The starting design was a helical minibinder of 84 residues, set against a metallopeptidase from Caldisphaera sp., whose sequence here may represent a single domain.

Target: MIKYQKDIKLENLVRCVILSLNMDYIKQDNVFIIRSFNTKTKAVARIYSIPSAIRYVMKIEPIYVIEIISEKFDKLTYDEKVKVIIHELLHIPIGFTGGLRPHGDKVNERIVNKLFKKINLENCIY

Starting binder: NKMEERRKILRKMLIALRKFLKKLSEASPGEVAGEFKFLEKKVDKLLKRADRADTSEDELKSIVESLKSLIESAIAILKAWKKR

Co-folded model of the target and the binder:
Amino acid sequence: MIKYQKDIKLENLVRCVILSLNMDYIKQDNVFIIRSFNTKTKAVARIYSIPSAIRYVMKIEPIYVIEIISEKFDKLTYDEKVKVIIHELLHIPIGFTGGLRPHGDKVNERIVNKLFKKINLENCIY
Amino acid sequence: NKMEERRKILRKMLIALRKFLKKLSEASPGEVAGEFKFLEKKVDKLLKRADRADTSEDELKSIVESLKSLIESAIAILKAWKKR
Repeated sequence: MIKYQKDIKLENLVRCVILSLNMDYIKQDNVFIIRSFNTKTKAVARIYSIPSAIRYVMKIEPIYVIEIISEKFDKLTYDEKVKVIIHELLHIPIGFTGGLRPHGDKVNERIVNKLFKKINLENCIY
Repeated sequence: NKMEERRKILRKMLIALRKFLKKLSEASPGEVAGEFKFLEKKVDKLLKRADRADTSEDELKSIVESLKSLIESAIAILKAWKKR
């Protein structure tokens, strides 16, 4: 990230989304937000997990990194940014058991929109 | 045999770690990317050691300990970055 303060605001927004949607199974200390620049992708964000081969054998807790593609994310409206964050967080399995949920029944635009309609971020400080 | 099975598992973990570190270095800004790239090079050295035909059980254990250290280093880089 080029500017530290922007990372803090984004991290606060992610925290608020987690709390507002009652995603209490997410161990927030194990979720890292990074910004990338000049990435050759159509994606707005990506999520990585510490590989299961390592985690299971070495008995390491799940670790997730959410990459925000700055050039695409920064063009979005506030509402669109929140929806992107919801989408990436939905990839984290309930129970914080590791791995990533694929797109499908539990990770799709319809579910993201439902969660967005019920989220309340007015008390969010960022 | 059991030695070869352990080598296959270790190799699989090293390859997976290398891929994870590569994604992090590609996504990170310059200084942080360099830190992850440095760890990638260390993983490559461990892969070469694991692939030697004469690798002993003690050498495999040493490679496992180095793997743990590299994972801890990667997590430390992420934690330091989060607090900046």

The binder lay on the target through its first and third helices. On helix 1, M13, A16, L17 and F20 covered the target's stretch from S49 to M58, while K23, L24 and A27 met target strand residues Y48, V65 and E67. Helix 3 ran from K68 and I71, beside target M58, to L78, K79 and K82, around target F32.

All structures and binding changes described here came from computer prediction, and none was measured. Each trial was compared with the reference, the best design up to that point.

## Trial 1: L78F

The mutation L78F enlarged a helix 3 leucine that rested on target F32 and V65. The variant was a far poorer predicted binder and could not be placed on the target with confidence. The rigid ring may have been too bulky for the space the leucine filled.

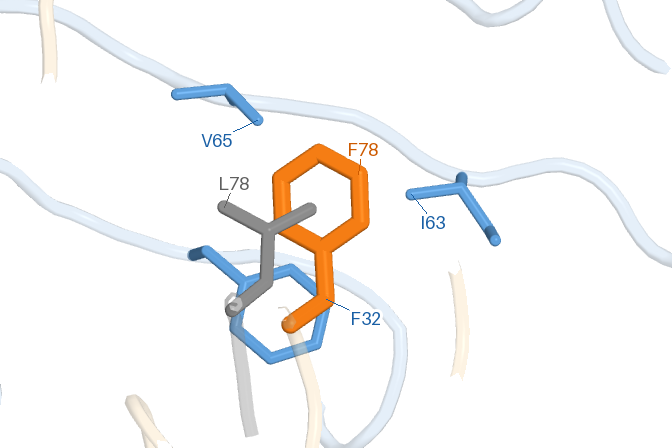
L78F near target F32, I63 and V65, with the old side chain gray, the new one orange and target residues blue. The close-ups each come from a single predicted structure, whose polar contacts are dashed; the discussion ignores those that don't recur across predictions.

## Trial 2: A16D+R84Q

In A16D+R84Q, the helix 1 alanine had touched target P51, and the terminal arginine had only grazed target Y4. The modelled interface improved, and the pair entered the reference. D16 still lay against P51, while Q84 brushed target Y4 and K6. Such similar contacts did not explain the gain, and neither mutation could be credited alone.

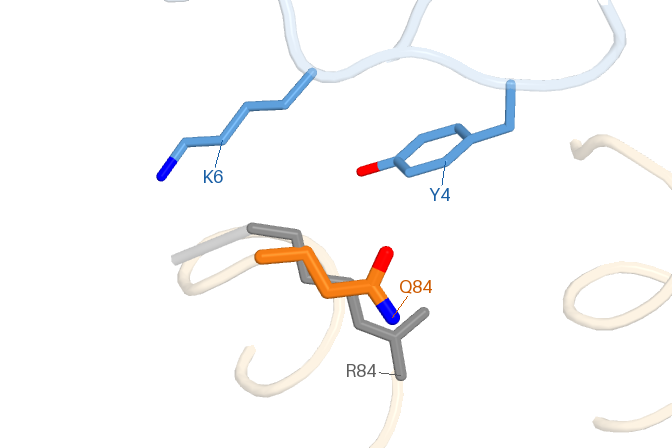
R84Q beside target Y4 and K6.

## Trial 3: A27H+K79T

A27H+K79T replaced a helix 1 alanine next to target E67 and a helix 3 lysine lying across target F32. The calculation strongly disfavored the pair and gave no reliable binding arrangement. Histidine may have crowded the target's strands, or the short threonine may have left F32 uncovered.

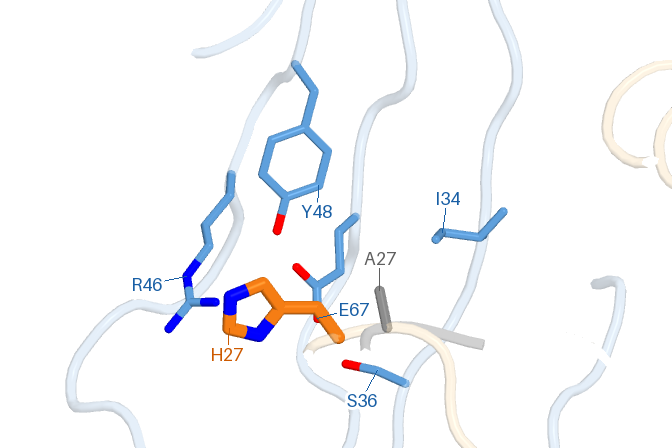
A27H among target I34, S36, R46, Y48 and E67.

## Trial 4: I75V

I75V removed one carbon from the helix 3 isoleucine that met target I63. The modelled interaction got weaker. Valine still reached I63, but probably filled this hydrophobic patch less completely.

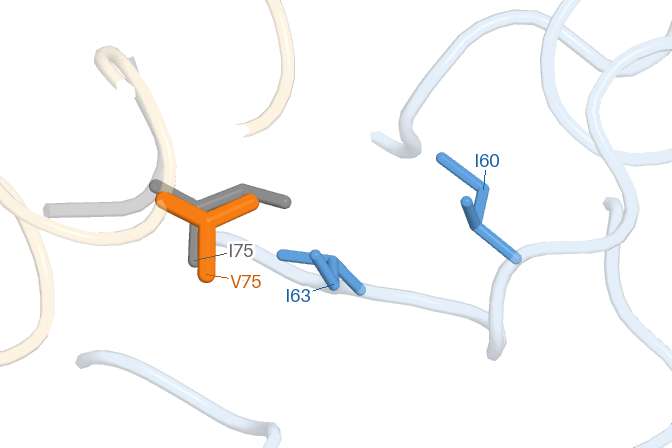
I75V with target I60 and I63.

## Trial 5: K79R+K82R

K79R+K82R exchanged two lysines that flanked target F32. K82 had also hydrogen-bonded to the backbone of target Q28 and V31 and, through its own backbone, to target K6. The result was a better predicted binder and became the reference.

Both arginines stayed on F32, and R82 now touched target E11 and bonded to the backbone of target D29 and V31. Arginine's broad guanidinium group suits both aromatic faces and backbone carbonyls, which may account for the gain, though the two mutations were not separated.

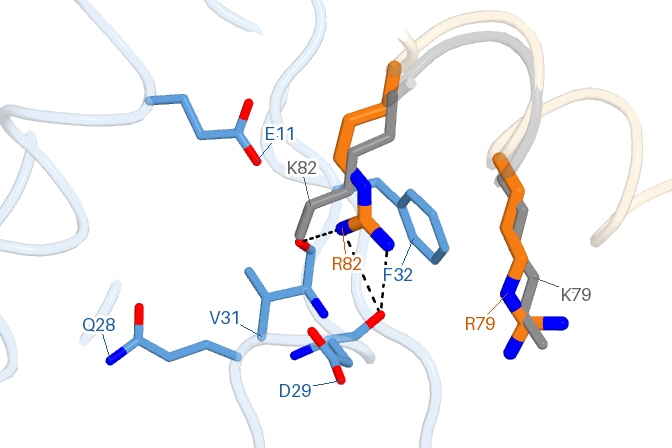
K79R and K82R with target E11, Q28, D29, V31 and F32.

## Trial 6: L17V

L17V shortened the helix 1 leucine in contact with target I54. The modelled interface improved, so the valine was carried forward. V17 kept hold of I54, and helix 3 gained contacts: binder L67 with target I54, binder I71 with target M58, and binder I75 with target I50. The smaller side chain plausibly let the neighboring helix settle closer to the target.

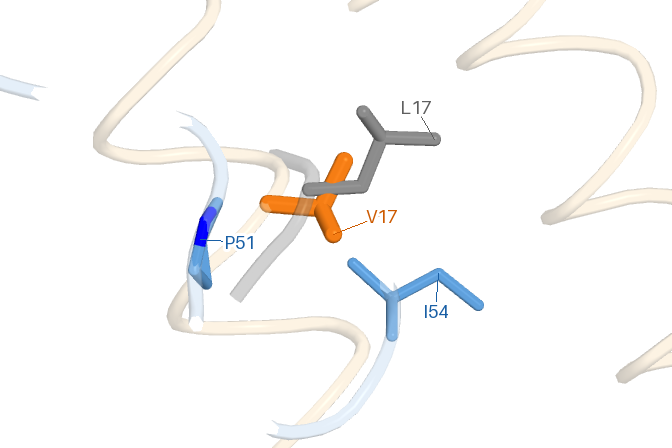
L17V next to target P51 and I54.

## Trial 7: E65R+E72Y

E65R+E72Y altered two helix 3 glutamates, of which E65 had no lasting target contact and E72 leaned on target M58. The modelled interaction became much weaker, and both were discarded. R65 stayed clear of the target, and Y72 only skimmed target I60.

Binder K68 gained a hydrogen bond to the M58 backbone, but binder M13, L24 and L67 lost touch with target A53, Y48 and I54, respectively. Losses spread over both helices suggested that the binder sat less snugly.

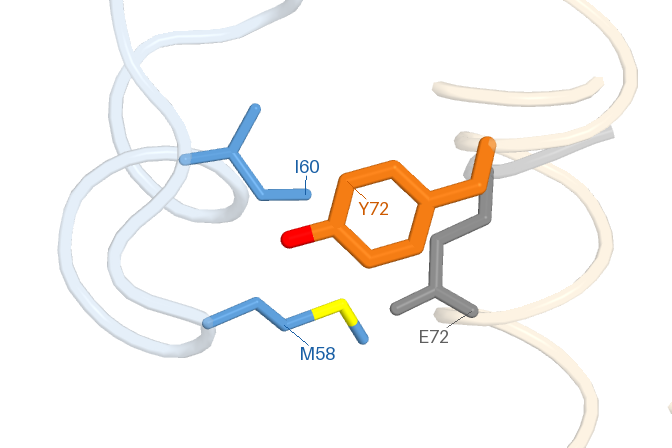
E72Y near target M58 and I60.

## Trial 8: F36L+V64L

F36L+V64L changed a helix 2 phenylalanine with no persistent target contact and a helix 3 valine just within reach of target V57. Predicted binding was essentially unchanged, and the reference was retained. L64 now rested on V57, while binder V17 and I71 picked up target P51 and I50. Additional contacts did not by themselves bring a better prediction.

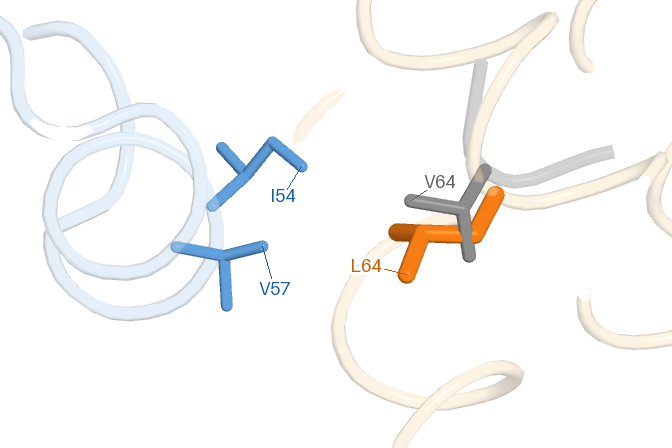
V64L beside target I54 and V57.

## Trial 9: K23I+I75V

In K23I+I75V, the helix 1 lysine had lain along target Y48, and the isoleucine had bridged target I50 and I63. The modelled interface deteriorated sharply. I23 still met Y48, but V75 no longer reached I50, and binder F20, L24 and A27 slipped off target P51, Y48 and E67. I75V had already been disfavored alone, and the loosening of helix 1 suggested a further cost at position 23.

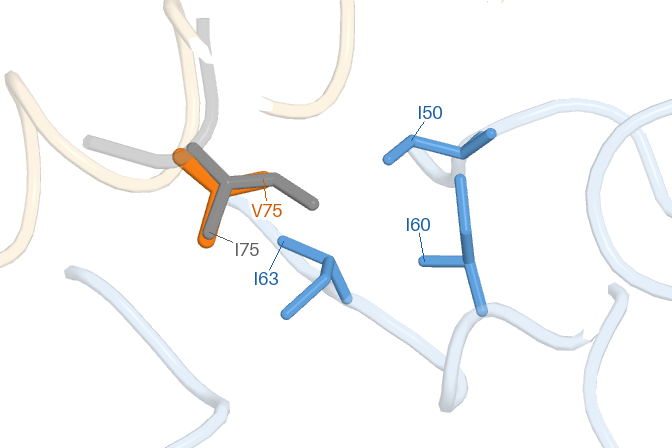
I75V with target I50, I60 and I63.

## Trial 10: F20M+L67M

F20M+L67M put methionines in place of the phenylalanine spanning target Y48, S49, I50 and P51 and the leucine on target I54. This was a much poorer predicted binder. M20 retained only I50, M67 drifted out of contact, and binder L24 lost Y48. Flexible methionine probably could not reproduce the ring's broad coverage, although either mutation may have contributed.

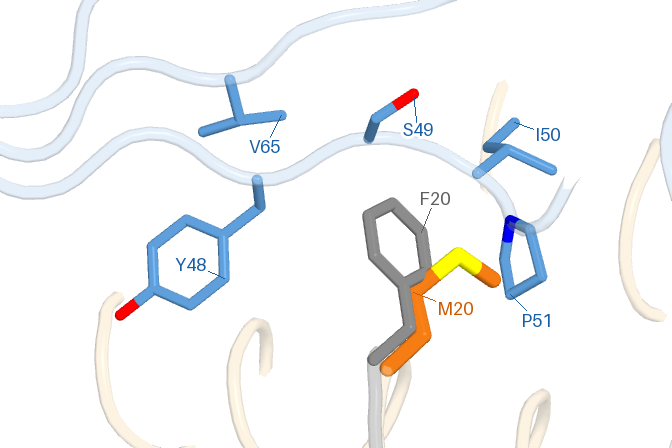
F20M against target Y48, S49, I50, P51 and V65.

## Trial 11: D16S+V32L

D16S+V32L replaced the aspartate on target P51 and a helix 2 valine that had no regular partner on the target. The calculation disfavored the pair. S16 remained on P51, L32 reached target Y4 and binder L78 met target V65, while binder L24 left target Y48. This mix of gains and losses offered no clear explanation.

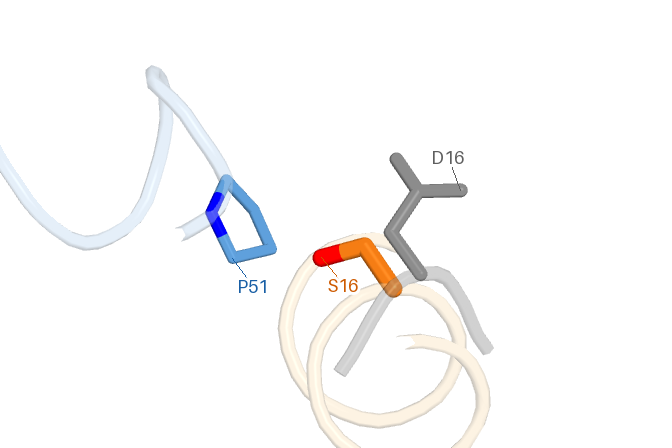
D16S next to target P51.

## Trial 12: K23V

K23V changed only the lysine lying along target Y48. The modelled interaction got far weaker. Valine still touched Y48, yet binder M13, F20 and L24 lost target A53, P51 and Y48. Lysine's long chain may have fitted the ring better, with its charge near target E67; a β-branched residue may also have strained the helix.

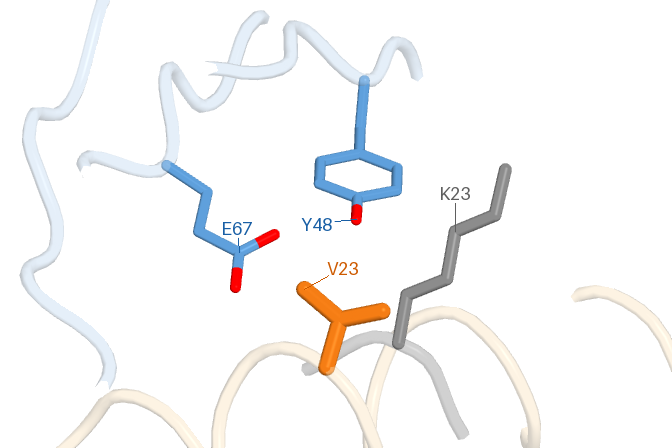
K23V with target Y48 and E67.

## Trial 13: L67F

L67F introduced an aromatic ring where a helix 3 leucine met target I54. The mutation was expected to hurt binding considerably. F67 kept that contact and binder R82 formed a salt bridge with target D29, but binder L24 came away from target Y48. The extra bulk may have nudged the helices out of their closest fit.

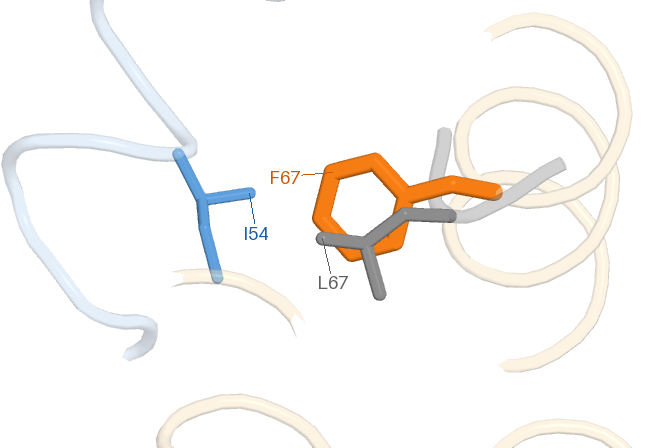
L67F against target I54.

## Trial 14: L78I+R79T

L78I+R79T placed β-branched residues at adjacent helix 3 positions, both previously resting on target F32. The calculation went heavily against the variant, whose position on the target was uncertain. The new side chains may have covered F32 poorly or destabilized the helix. T79 had also featured in trial 3, but was never tested alone.

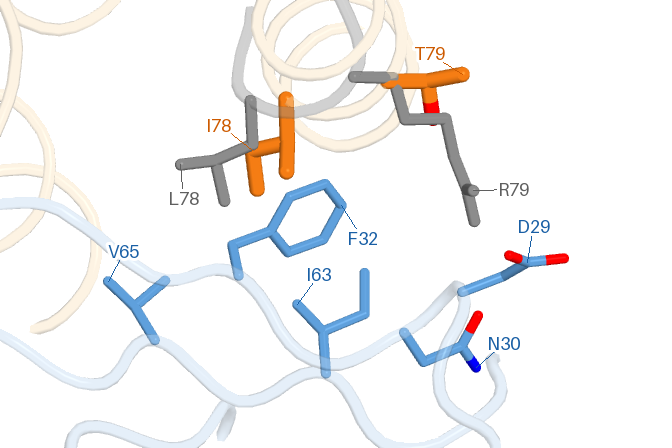
L78I and R79T near target D29, N30, F32, I63 and V65.

## Trial 15: P29Y

P29Y replaced a binder loop proline that touched target Y4. The modelled interface was about as good as before, and the reference stood. The tyrosine lay against target F37 instead, while binder R82 lost its backbone hydrogen bond to target K6. The gains and losses may have offset each other.

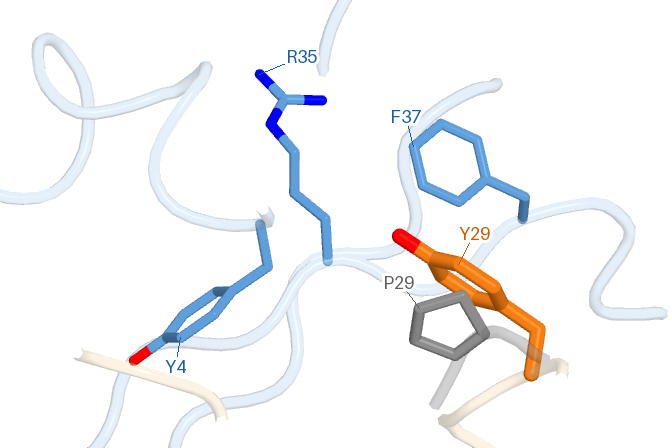
P29Y among target Y4, R35 and F37.

## Trial 16: L78K+R82P

L78K+R82P changed two residues on target F32, including the arginine that hydrogen-bonded to target K6, D29 and V31. The variant was a far poorer predicted binder and sat differently on the target. K78 bonded to the backbone of target Q28 and V31, while P82 made no lasting contact. Proline lacks arginine's hydrogen-bond donors and disrupts helices, and the lysine apparently could not compensate.

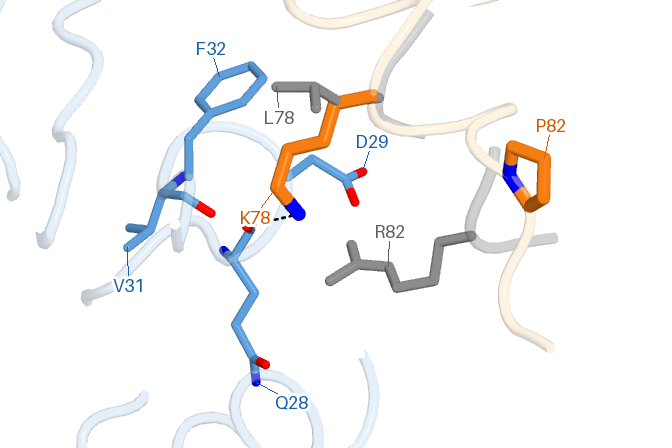
L78K and R82P near target Q28, D29, V31 and F32, with the old binder laid onto the new pose.

## Trial 17: V17L+P29S

V17L+P29S restored leucine at the position facing target I54 and removed the proline on target Y4. The modelled interaction weakened. L17 touched I54, but S29 had no stable partner. Binder L78 gained target V65, whereas binder L24, L67 and I75 lost target Y48, I54 and I50. This largely undid the gains of trial 6, supporting the inference that leucine held helix 3 away.

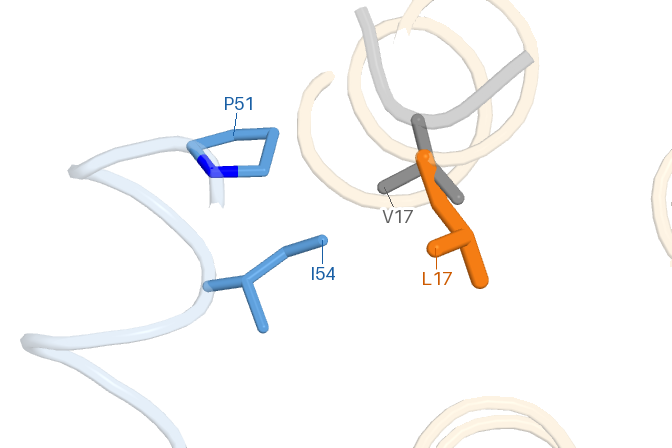
V17L beside target P51 and I54.

## Trial 18: V17Q+K23E

V17Q+K23E made the valine on target I54 polar and reversed the charge of the lysine on target Y48. The modelled interface deteriorated badly. Both new residues kept those partners and binder L78 gained target V65, but binder L24 and L67 lost Y48 and I54. Glutamine probably suited the hydrophobic site poorly, and glutamate may have been repelled by target E67.

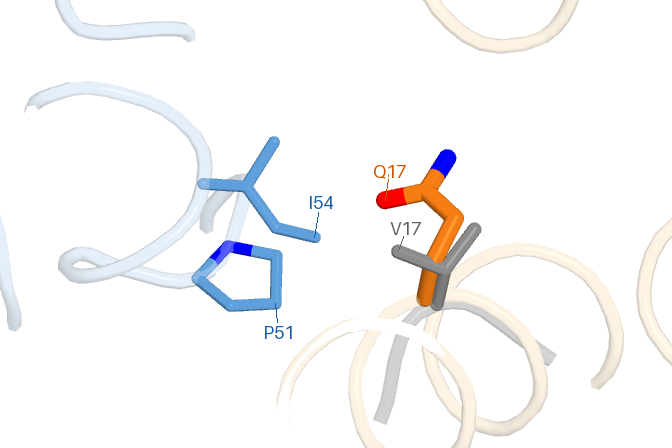
V17Q beside target P51 and I54.

## Trial 19: K23I+W81E

K23I+W81E replaced the lysine on target Y48 and a helix 3 tryptophan that rested on target Y4 and I34 and hydrogen-bonded to Y4. The pair was strongly disfavored by the calculation, with no dependable placement on the target. Glutamate was an unlikely substitute for the indole's hydrophobic surface, but K23I had already accompanied a large predicted loss, so the cause could not be isolated.

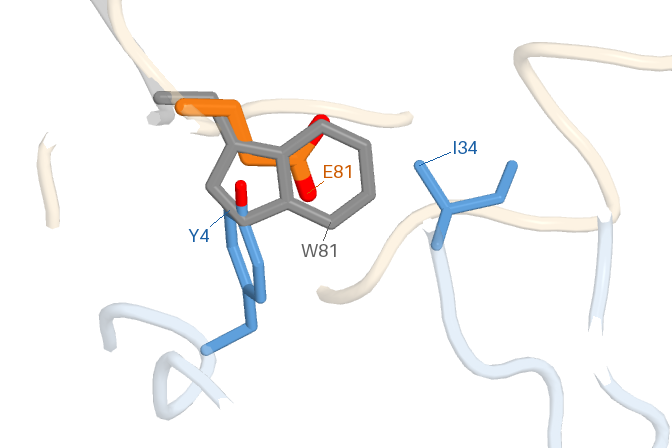
W81E near target Y4 and I34, with the variant laid onto the earlier design's pose.

## The best design and the target's preferences

The best design came from trial 6 and carried A16D+L17V+K79R+K82R+R84Q. It was a far better predicted binder than the start, with a confidently modelled interface.

Final binder: NKMEERRKILRKMLIDVRKFLKKLSEASPGEVAGEFKFLEKKVDKLLKRADRADTSEDELKSIVESLKSLIESAIAILRAWRKQ

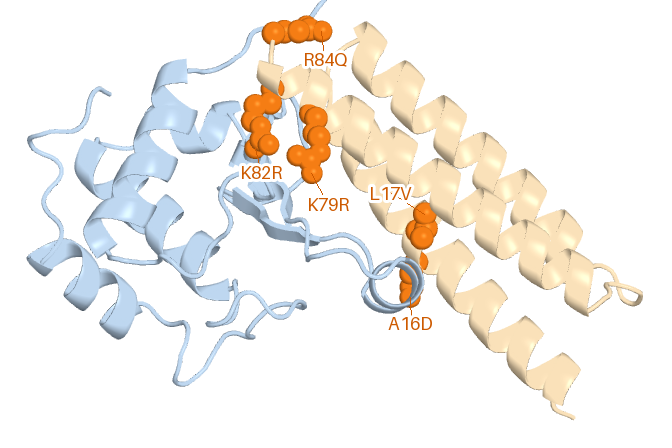
The whole final complex, with the target pale blue, the binder pale orange and side chains differing from the start as orange spheres.

Around target I50, I54, M58 and I63, the predictions favored closely sized hydrophobic side chains: valine at binder position 17, leucine at 67 and isoleucine at 75, supported by M13 and I71. Along target Y48 to P51, they favored aromatic F20 and long, positive K23; every variant that replaced this lysine was much poorer in the calculation.

At target F32, the preferred arrangement was binder L78 with arginines at 79 and 82, the latter bonding to exposed target backbone, while binder W81 covered target Y4 and I34. Support for F20, W81 and the arginines came only from paired mutations.

The predictions argued against phenylalanine at binder positions 67 and 78, valine at 23 and 75 and, less certainly, a polar residue at 17, threonine at 79 or proline at 82. Overall, they favored side chains that let both helices sit close to the target over those that simply added bulk.